# Pairing with a strand and covering a nonpolar patch: a minibinder for a DUF2922 protein

How do we get one small protein to satisfy two kinds of chemistry at once? Our site offers the edge of a strand, whose backbone needs hydrogen-bond partners, beside a stretch of strand and helix whose nonpolar side chains need shelter from water. It belongs to a DUF2922 domain-containing protein from Clostridiaceae.

Here is the target: MNQRLELNFVKTDGAGARISLPNPDTSLEAEAVQNAMEAMIATDVFAPGGVALAAAQSARIVTTEITELDFEV

And here is the starting minibinder, 81 residues long: GPEDELVAGSPETERMFERALEKLLRKKFGKEAPKALREFREFMREAGISVEELSIDMLLQGLKKFSSPEELLEFVKRRFQ

Here is the predicted structure of the unmutated complex.
Amino acid sequence: MNQRLELNFVKTDGAGARISLPNPDTSLEAEAVQNAMEAMIATDVFAPGGVALAAAQSARIVTTEITELDFEV
Amino acid sequence: GPEDELVAGSPETERMFERALEKLLRKKFGKEAPKALREFREFMREAGISVEELSIDMLLQGLKKFSSPEELLEFVKRRFQ
């Protein structure tokens, strides 16, 4: 199953920013994810497009399923 | 949708996570941080893992629980067995 963790932040200029992480731990709890996002803000090294993160907005796990259709020419 | 999106594996994303890892290790381990960072880099290279796959929350949990870089690295390695 192909999964990614999408972290949505608000930047200091009010714009949104999304950071996507691969292979999330499927046992992640919302509190743990929120704590990680707060830590990312506190490090002050994440600046998408040159603008620092200001607040955590939301997080979600996105699961993608691909069904290959088998055909010949 | 978001105004900016950082995709795992991009150079910008990897650079940001690398800086975060370095900052967290330096804050906890001081003079031992450079060696710890080299060992984490070696582990990631050998395991085929990008720095984004080192969850910040997993690192924070390990940093709270373990007092040495060697113990932290072993904790992280168990996550990827």

Every structure and outcome we discuss is a computed prediction, not a laboratory measurement.

At the start, the binder's short strand pairs with target G16, R18 and S20. Its first helix lies over the region around target F46, and its third reaches target A32, A36 and M40. Each variant is made from the best design so far, which I call the template, and compared with it. Mutations are always in the binder.

## A47→R

We begin in the second helix, where A47 has no stable contact with the target. With A47→R, the binder is predicted to hold the target about as firmly. The arginine finds no partner either, which probably explains the indifference, although binder K23 picks up target V45. We keep the template.

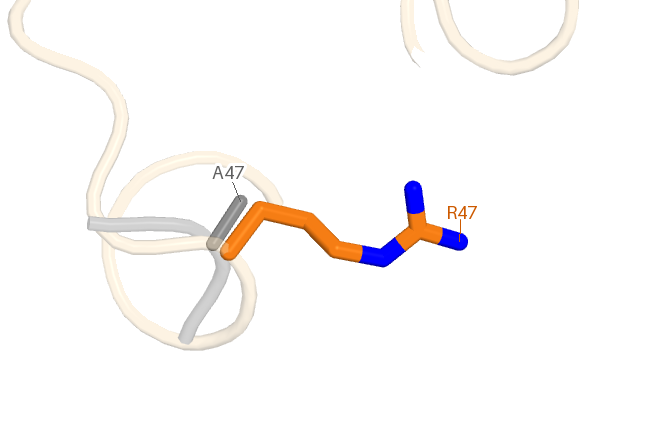
A47→R, with the old side chain gray and the new one orange; target residues, blue in close-ups, are too distant to appear here. In every panel, a dashed line is a polar contact in that particular model; the text follows the consensus of the predictions, so the two can differ.

## A8→S

A8, in the loop after the binder's strand, rests against target P22. Computed against the template, A8→S comes out roughly flat for binding. Serine keeps the same contact, so either small side chain seems to serve, and we stay with alanine.

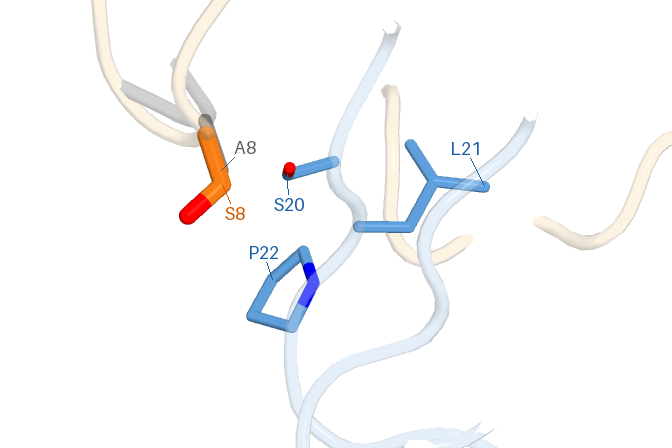
A8→S beside target S20, L21 and P22.

## A20→P

Now to the first helix, where A20 sits against target F46. Putting proline here should make binding far weaker. The variant cannot be placed reliably on the target, so we have no contacts to read. Proline lacks the backbone NH that a helix needs, and it plausibly distorts this one just where it meets the target.

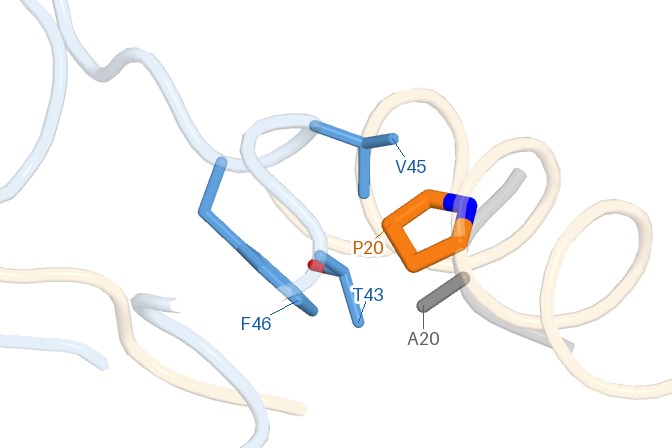
A20→P, laid onto the template's pose, with target T43, V45 and F46.

## I56→M and V76→A

I56, in the third helix, touches target A36 and M40, while V76, in the fourth, has no regular target partner. Together, these mutations are expected to leave the binder holding on far more tightly, and they enter the template.

M56 keeps target M40 and exchanges A36 for L7 and L21 on the target's strands. Around it, binder L59 gains target A36 and M40, binder K23 gains target V45, and binder L60 loses target A39. A long, flexible methionine may reach where branched isoleucine cannot, though this pair does not separate its effect from that of V76→A.

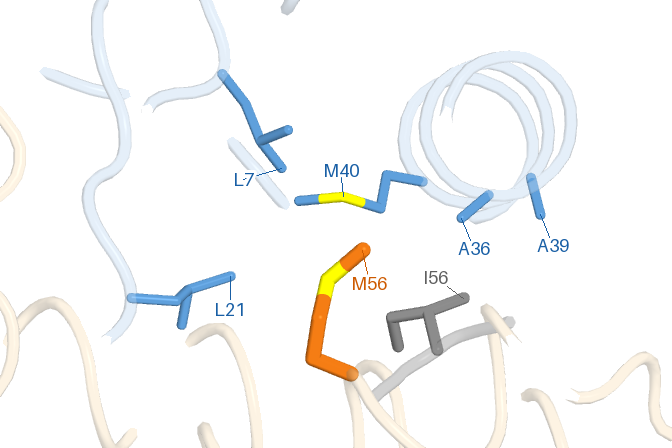
I56→M among target L7, L21, A36, A39 and M40.

## D4→G and L60→F

In this template, D4 makes a backbone hydrogen bond with target R18, and L60 lies against target L28, V33 and A36. With both mutations, the modelled binder holds the target less firmly.

F60 adds target L5, but G4 only grazes the target, and binder M56 loses target L7 and M40. Glycine may loosen the strand, or the bulky ring may shift the third helix. We carry neither forward.

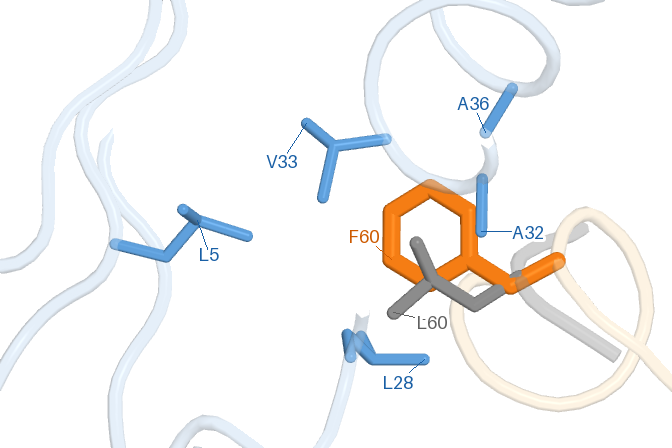
L60→F with target L5, L28, A32, V33 and A36.

## L6→V

On the binder's strand, L6 pairs with the backbone of target R18 and leans on target I19 and P48. The computed effect of L6→V on binding is about neutral. Valine gives up that packing but pairs with both R18 and S20 of the target. Perhaps its taste for strands offsets its shorter reach. Leucine stays.

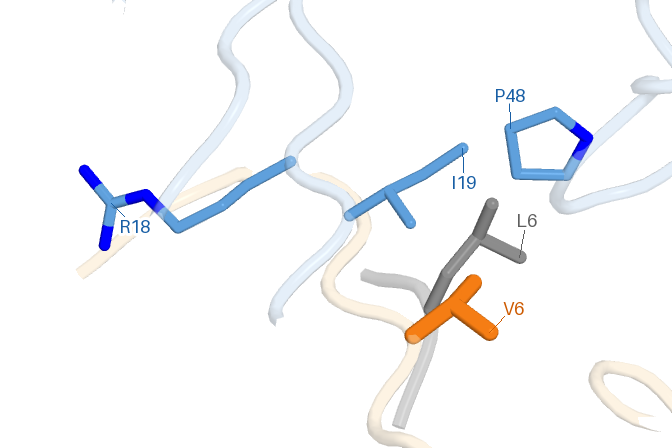
L6→V near target R18, I19 and P48.

## D4→E

We return to D4 and its backbone bond to target R18. Lengthening it to glutamate should make little difference to predicted binding. Yet E4 adds a salt bridge with target K11, hydrogen bonds to the backbone of target G16 and G49, and packing against target P48. The richer contacts do not explain the flat result, and the template stands.

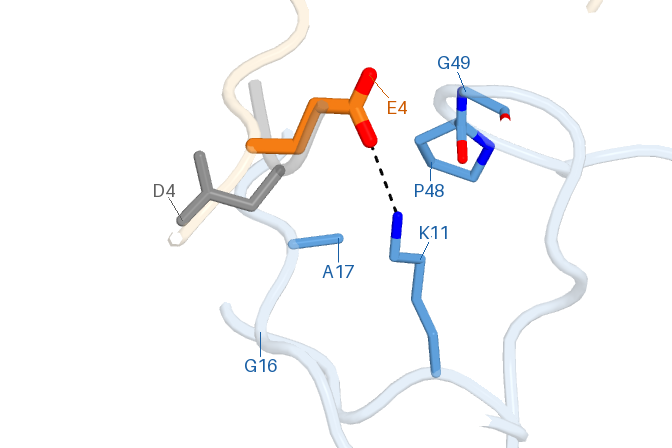
D4→E with target K11, G16, A17, P48 and G49.

## D4→N and E52→K

Here two acids change: D4, paired with target R18, and E52, which lies against target L21 from the third helix. The pair is predicted to leave the binder attached far less tightly.

N4 keeps the pairing and hydrogen-bonds to target K11, but K52 has no lasting contact. Binder M56 also loses target L7, and binder L59 loses target A36 and M40. The charge reversal may unsettle the third helix, although we cannot assign blame to one mutation.

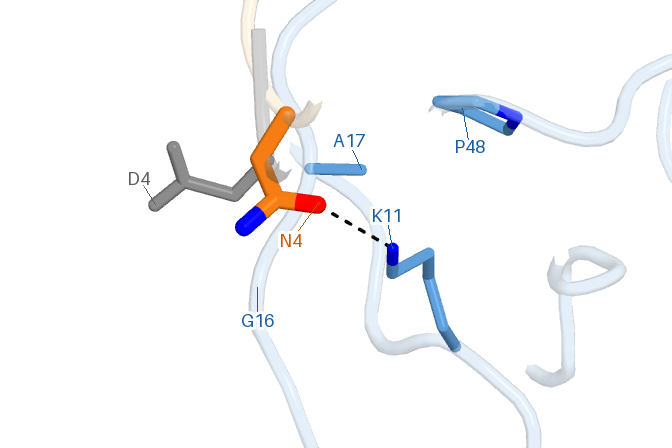
D4→N with target K11, G16, A17 and P48.

## Q61→F

Further along the third helix, Q61 just brushes target D25. With Q61→F, the binder is predicted to hold the target more firmly, and this becomes our template.

The ring lies against target D25 and L28, and binder A8 gains a backbone hydrogen bond with target S20. Because this mutation comes alone, we can credit it. Phenylalanine probably extends the nonpolar cover over this target loop in a way that polar glutamine does not.

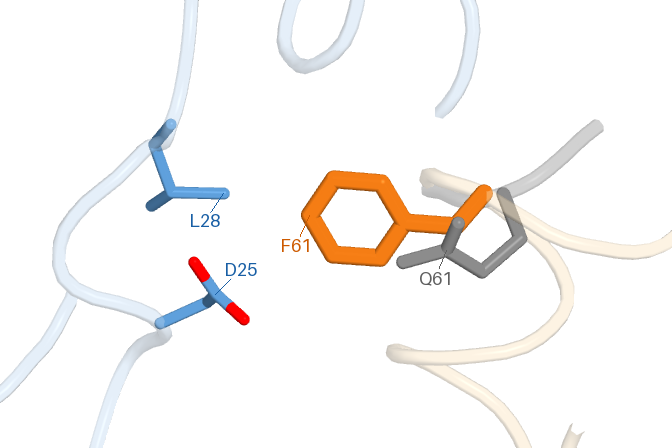
Q61→F beside target D25 and L28.

## L60→V and F61→Y

L60 now covers target L28, A32, V33 and A36, next to F61 on target D25 and L28. Computed against the template, this pair is negative for binding.

Y61 hydrogen-bonds to target D25 and still touches L28, but V60 reaches only target L28, and binder M56 slips from target M40 to A36. The lost packing may outweigh anything that the new hydrogen bond brings.

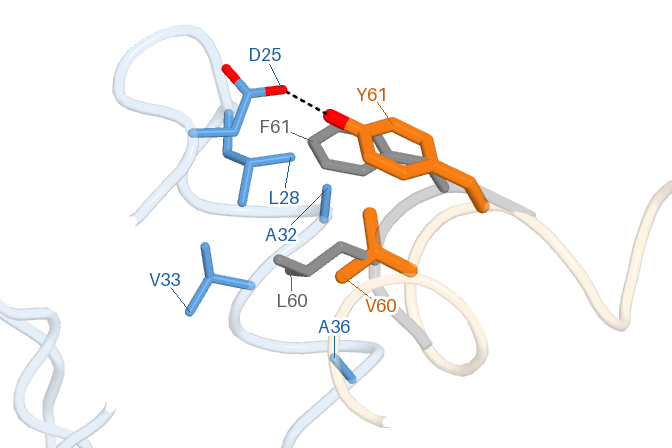
L60→V and F61→Y with target D25, L28, A32, V33 and A36.

## E3→D and E53→Q

E3, just before the binder's strand, skims target G16, and E53 hydrogen-bonds to target N23. Adding both mutations should leave modelled binding much the same. D3 touches target A15 and bonds to the backbone of target G16, while Q53 hardly reaches target P22 and N23. A gain may cancel a loss, or neither may matter much. We keep neither.

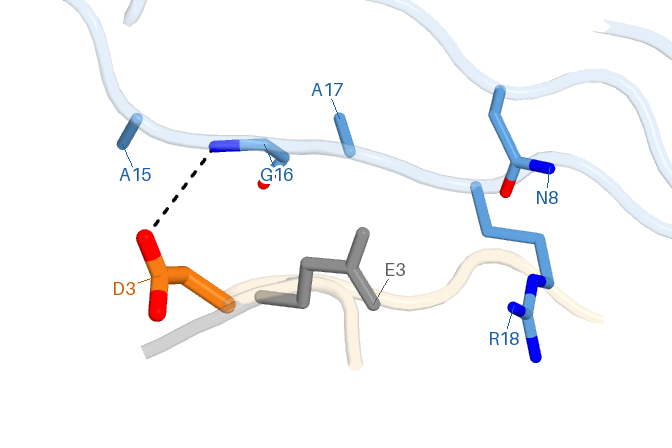
E3→D near target N8, A15, G16, A17 and R18.

## V7→N and E53→T

This variant changes E53, with its bond to target N23, along with V7, which only grazes target S20. We expect it to bind about as tightly as the template. N7 remains marginal, T53 loses the hydrogen bond, and binder E5 gains a salt bridge with target R18. Both mutated positions look peripheral, and the template is unchanged.

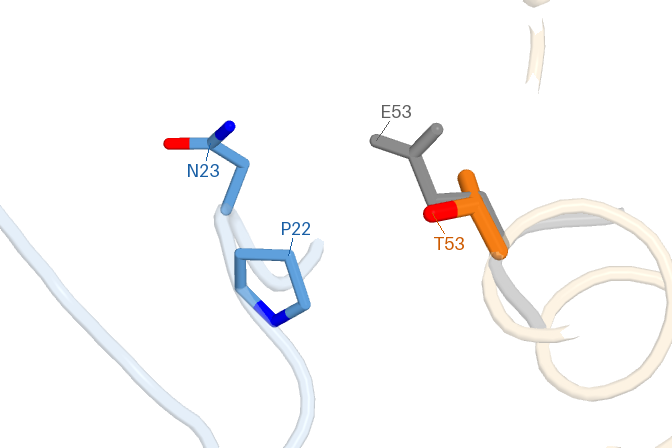
E53→T beside target P22 and N23.

## D4→E and M16→Q

In the current template, D4 forms a salt bridge with target K11, pairs with target G16 and R18, and touches target P48. M16, in the first helix, covers target F46 and A47. With these mutations, the predicted hold is less firm.

E4 lacks the salt bridge. Q16 keeps target F46 but replaces packing on target A47 with a hydrogen bond to its backbone. Since D4→E alone is neutral on an earlier template, I suspect the polar glutamine, though the different background leaves doubt.

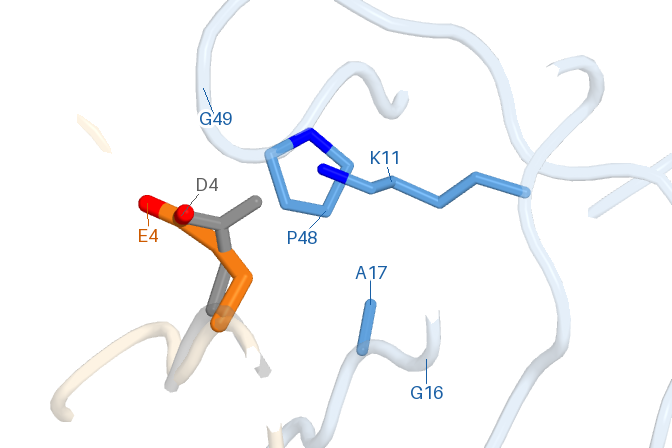
D4→E amid target K11, G16, A17, P48 and G49.

## L6→H and F17→H

L6 pairs with target R18 and S20 and touches target I19 and P48. F17, in the first helix, nestles among target I19, L21, M40 and F46. The computed outcome of the two histidines is strongly negative for binding.

H6 loses target I19 and S20, H17 retains only target F46, and binder A8 loses its bond to target S20. Histidine's polar ring is probably a poor match for so greasy a surface, though the two effects are entangled.

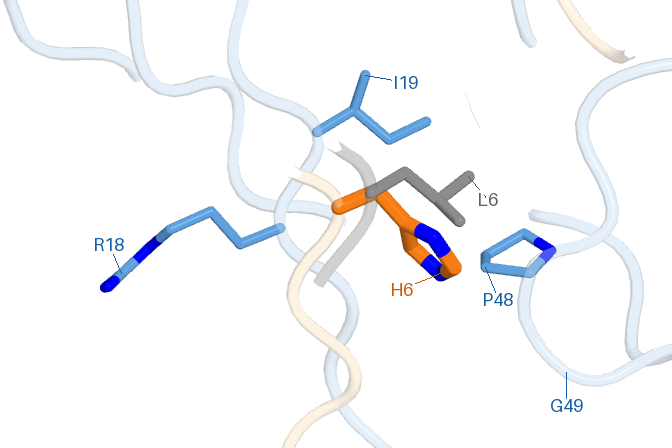
L6→H with target R18, I19, P48 and G49.

## K27→E and S55→V

Neither K27, in the first helix, nor S55, in the third, is in consistent contact with the target. Adding these mutations is predicted to make binding tighter, so both join the template.

The new residues have no stable target contacts either. In fact, binder E53 loses its bond to target N23, and binder L59 loses target M40. The contacts do not explain this gain. An effect on the binder's own fold is possible, but that is a guess.

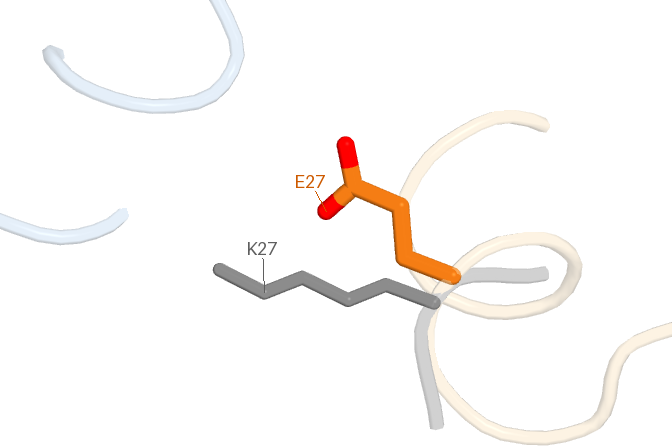
K27→E, with no target residue near enough to draw.

## M56→D

M56 sits among target L7, L21 and M40. Aspartate here is expected to leave the binder holding on far less tightly.

D56 touches only target L21. Binder L6 and A8 both lose their backbone bonds to target S20, and A8 also leaves target P22. Burying a short, charged side chain among nonpolar ones is probably costly, and the disturbance appears to spread to the strand.

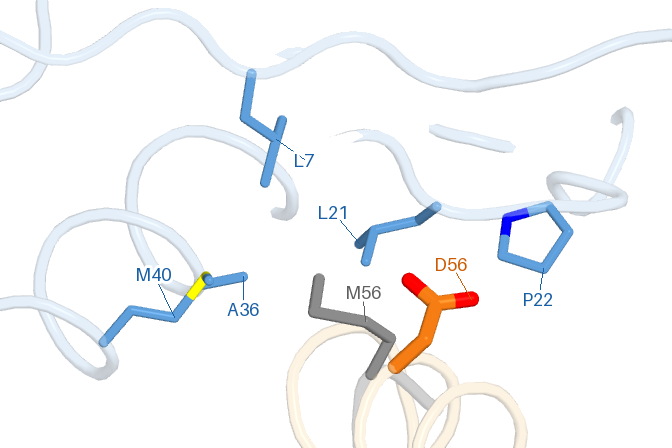
M56→D among target L7, L21, P22, A36 and M40.

## F17→Y and F61→K

Now two rings change: F17, against target I19, L21, M40 and F46, and F61, against target D25 and L28. With this pair, the modelled binder holds the target far less firmly.

Y17 keeps only target F46. K61 forms a salt bridge with target D25 but leaves target L28, and the pairing with target S20 disappears again. Tyrosine's hydroxyl may be unwelcome in the nonpolar cluster, and lysine may be a poor substitute for ring packing.

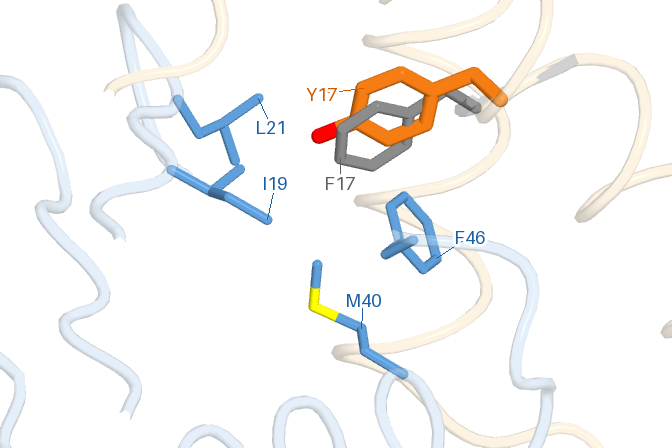
F17→Y with target I19, L21, M40 and F46.

## E53→D

In this template, E53 makes only glancing contact with target N23. Shortening it to aspartate computes as about flat for binding. D53 merely brushes target P22, which fits a position contributing little to the interface. Glutamate stays.

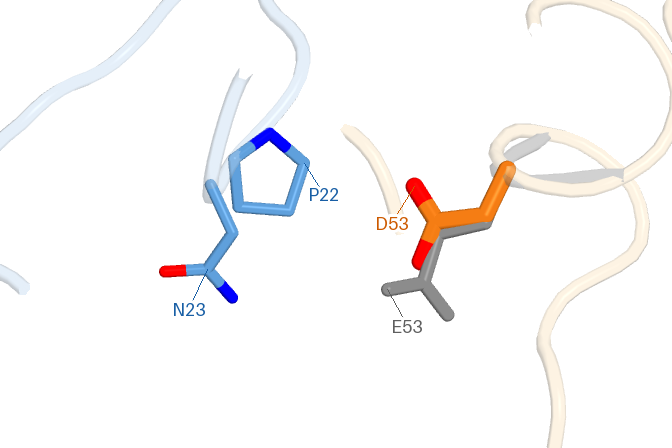
E53→D near target P22 and N23.

## K23→R and E53→Y

K23 lies against target T43 and hydrogen-bonds to its backbone, while E53 still skims target N23. Adding these mutations should make predicted binding weaker.

R23 keeps the lysine's contacts and Y53 settles against target N23, but binder E12 loses a hydrogen bond to the backbone of target G49. The larger side chains may nudge the binder, though the local contacts offer no clear explanation.

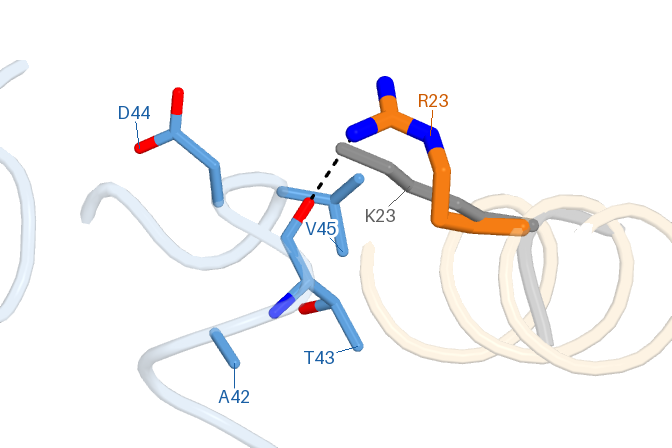
K23→R beside target A42, T43, D44 and V45.

## What this target wants from a binder

Our best design carries K27→E, S55→V, I56→M, Q61→F and V76→A. It is predicted to bind far better than the start, and its interface is modelled with confidence.

Here is its sequence: GPEDELVAGSPETERMFERALEKLLREKFGKEAPKALREFREFMREAGISVEELVMDMLLFGLKKFSSPEELLEFAKRRFQ

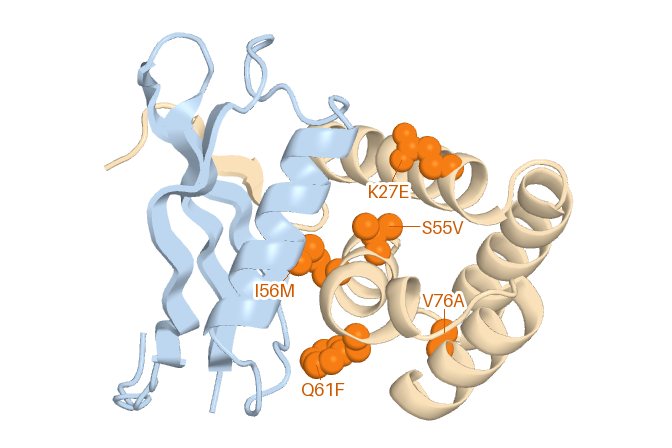
The final complex, with the target pale blue, the binder pale orange, and side chains that differ from the start as orange spheres.

So what do the predictions favor? For the strand edge, they favor backbone pairing from binder positions 3, 4, 6 and 8 to target G16, R18 and S20. Either acid serves at position 4, near target K11, as does leucine or valine at 6 and alanine or serine at 8.

For the nonpolar patch, they favor binder F17 and M56 against target L21 and M40, with binder M16 and a small, helix-friendly A20 over target F46. Toward target L28, they favor leucine at binder position 60 and phenylalanine at 61. Several of these preferences rest on paired mutations, as does the unexplained benefit of binder E27 and V55.

They most clearly disfavor proline at binder position 20 and aspartate at 56. Paired mutations also caution against polar groups at 16 or 17, lysine at 52 or 61, and resizing 60. Extra polar contacts around the rim bring little predicted benefit, so the favored binder keeps its strand paired and the target's nonpolar surface snugly covered.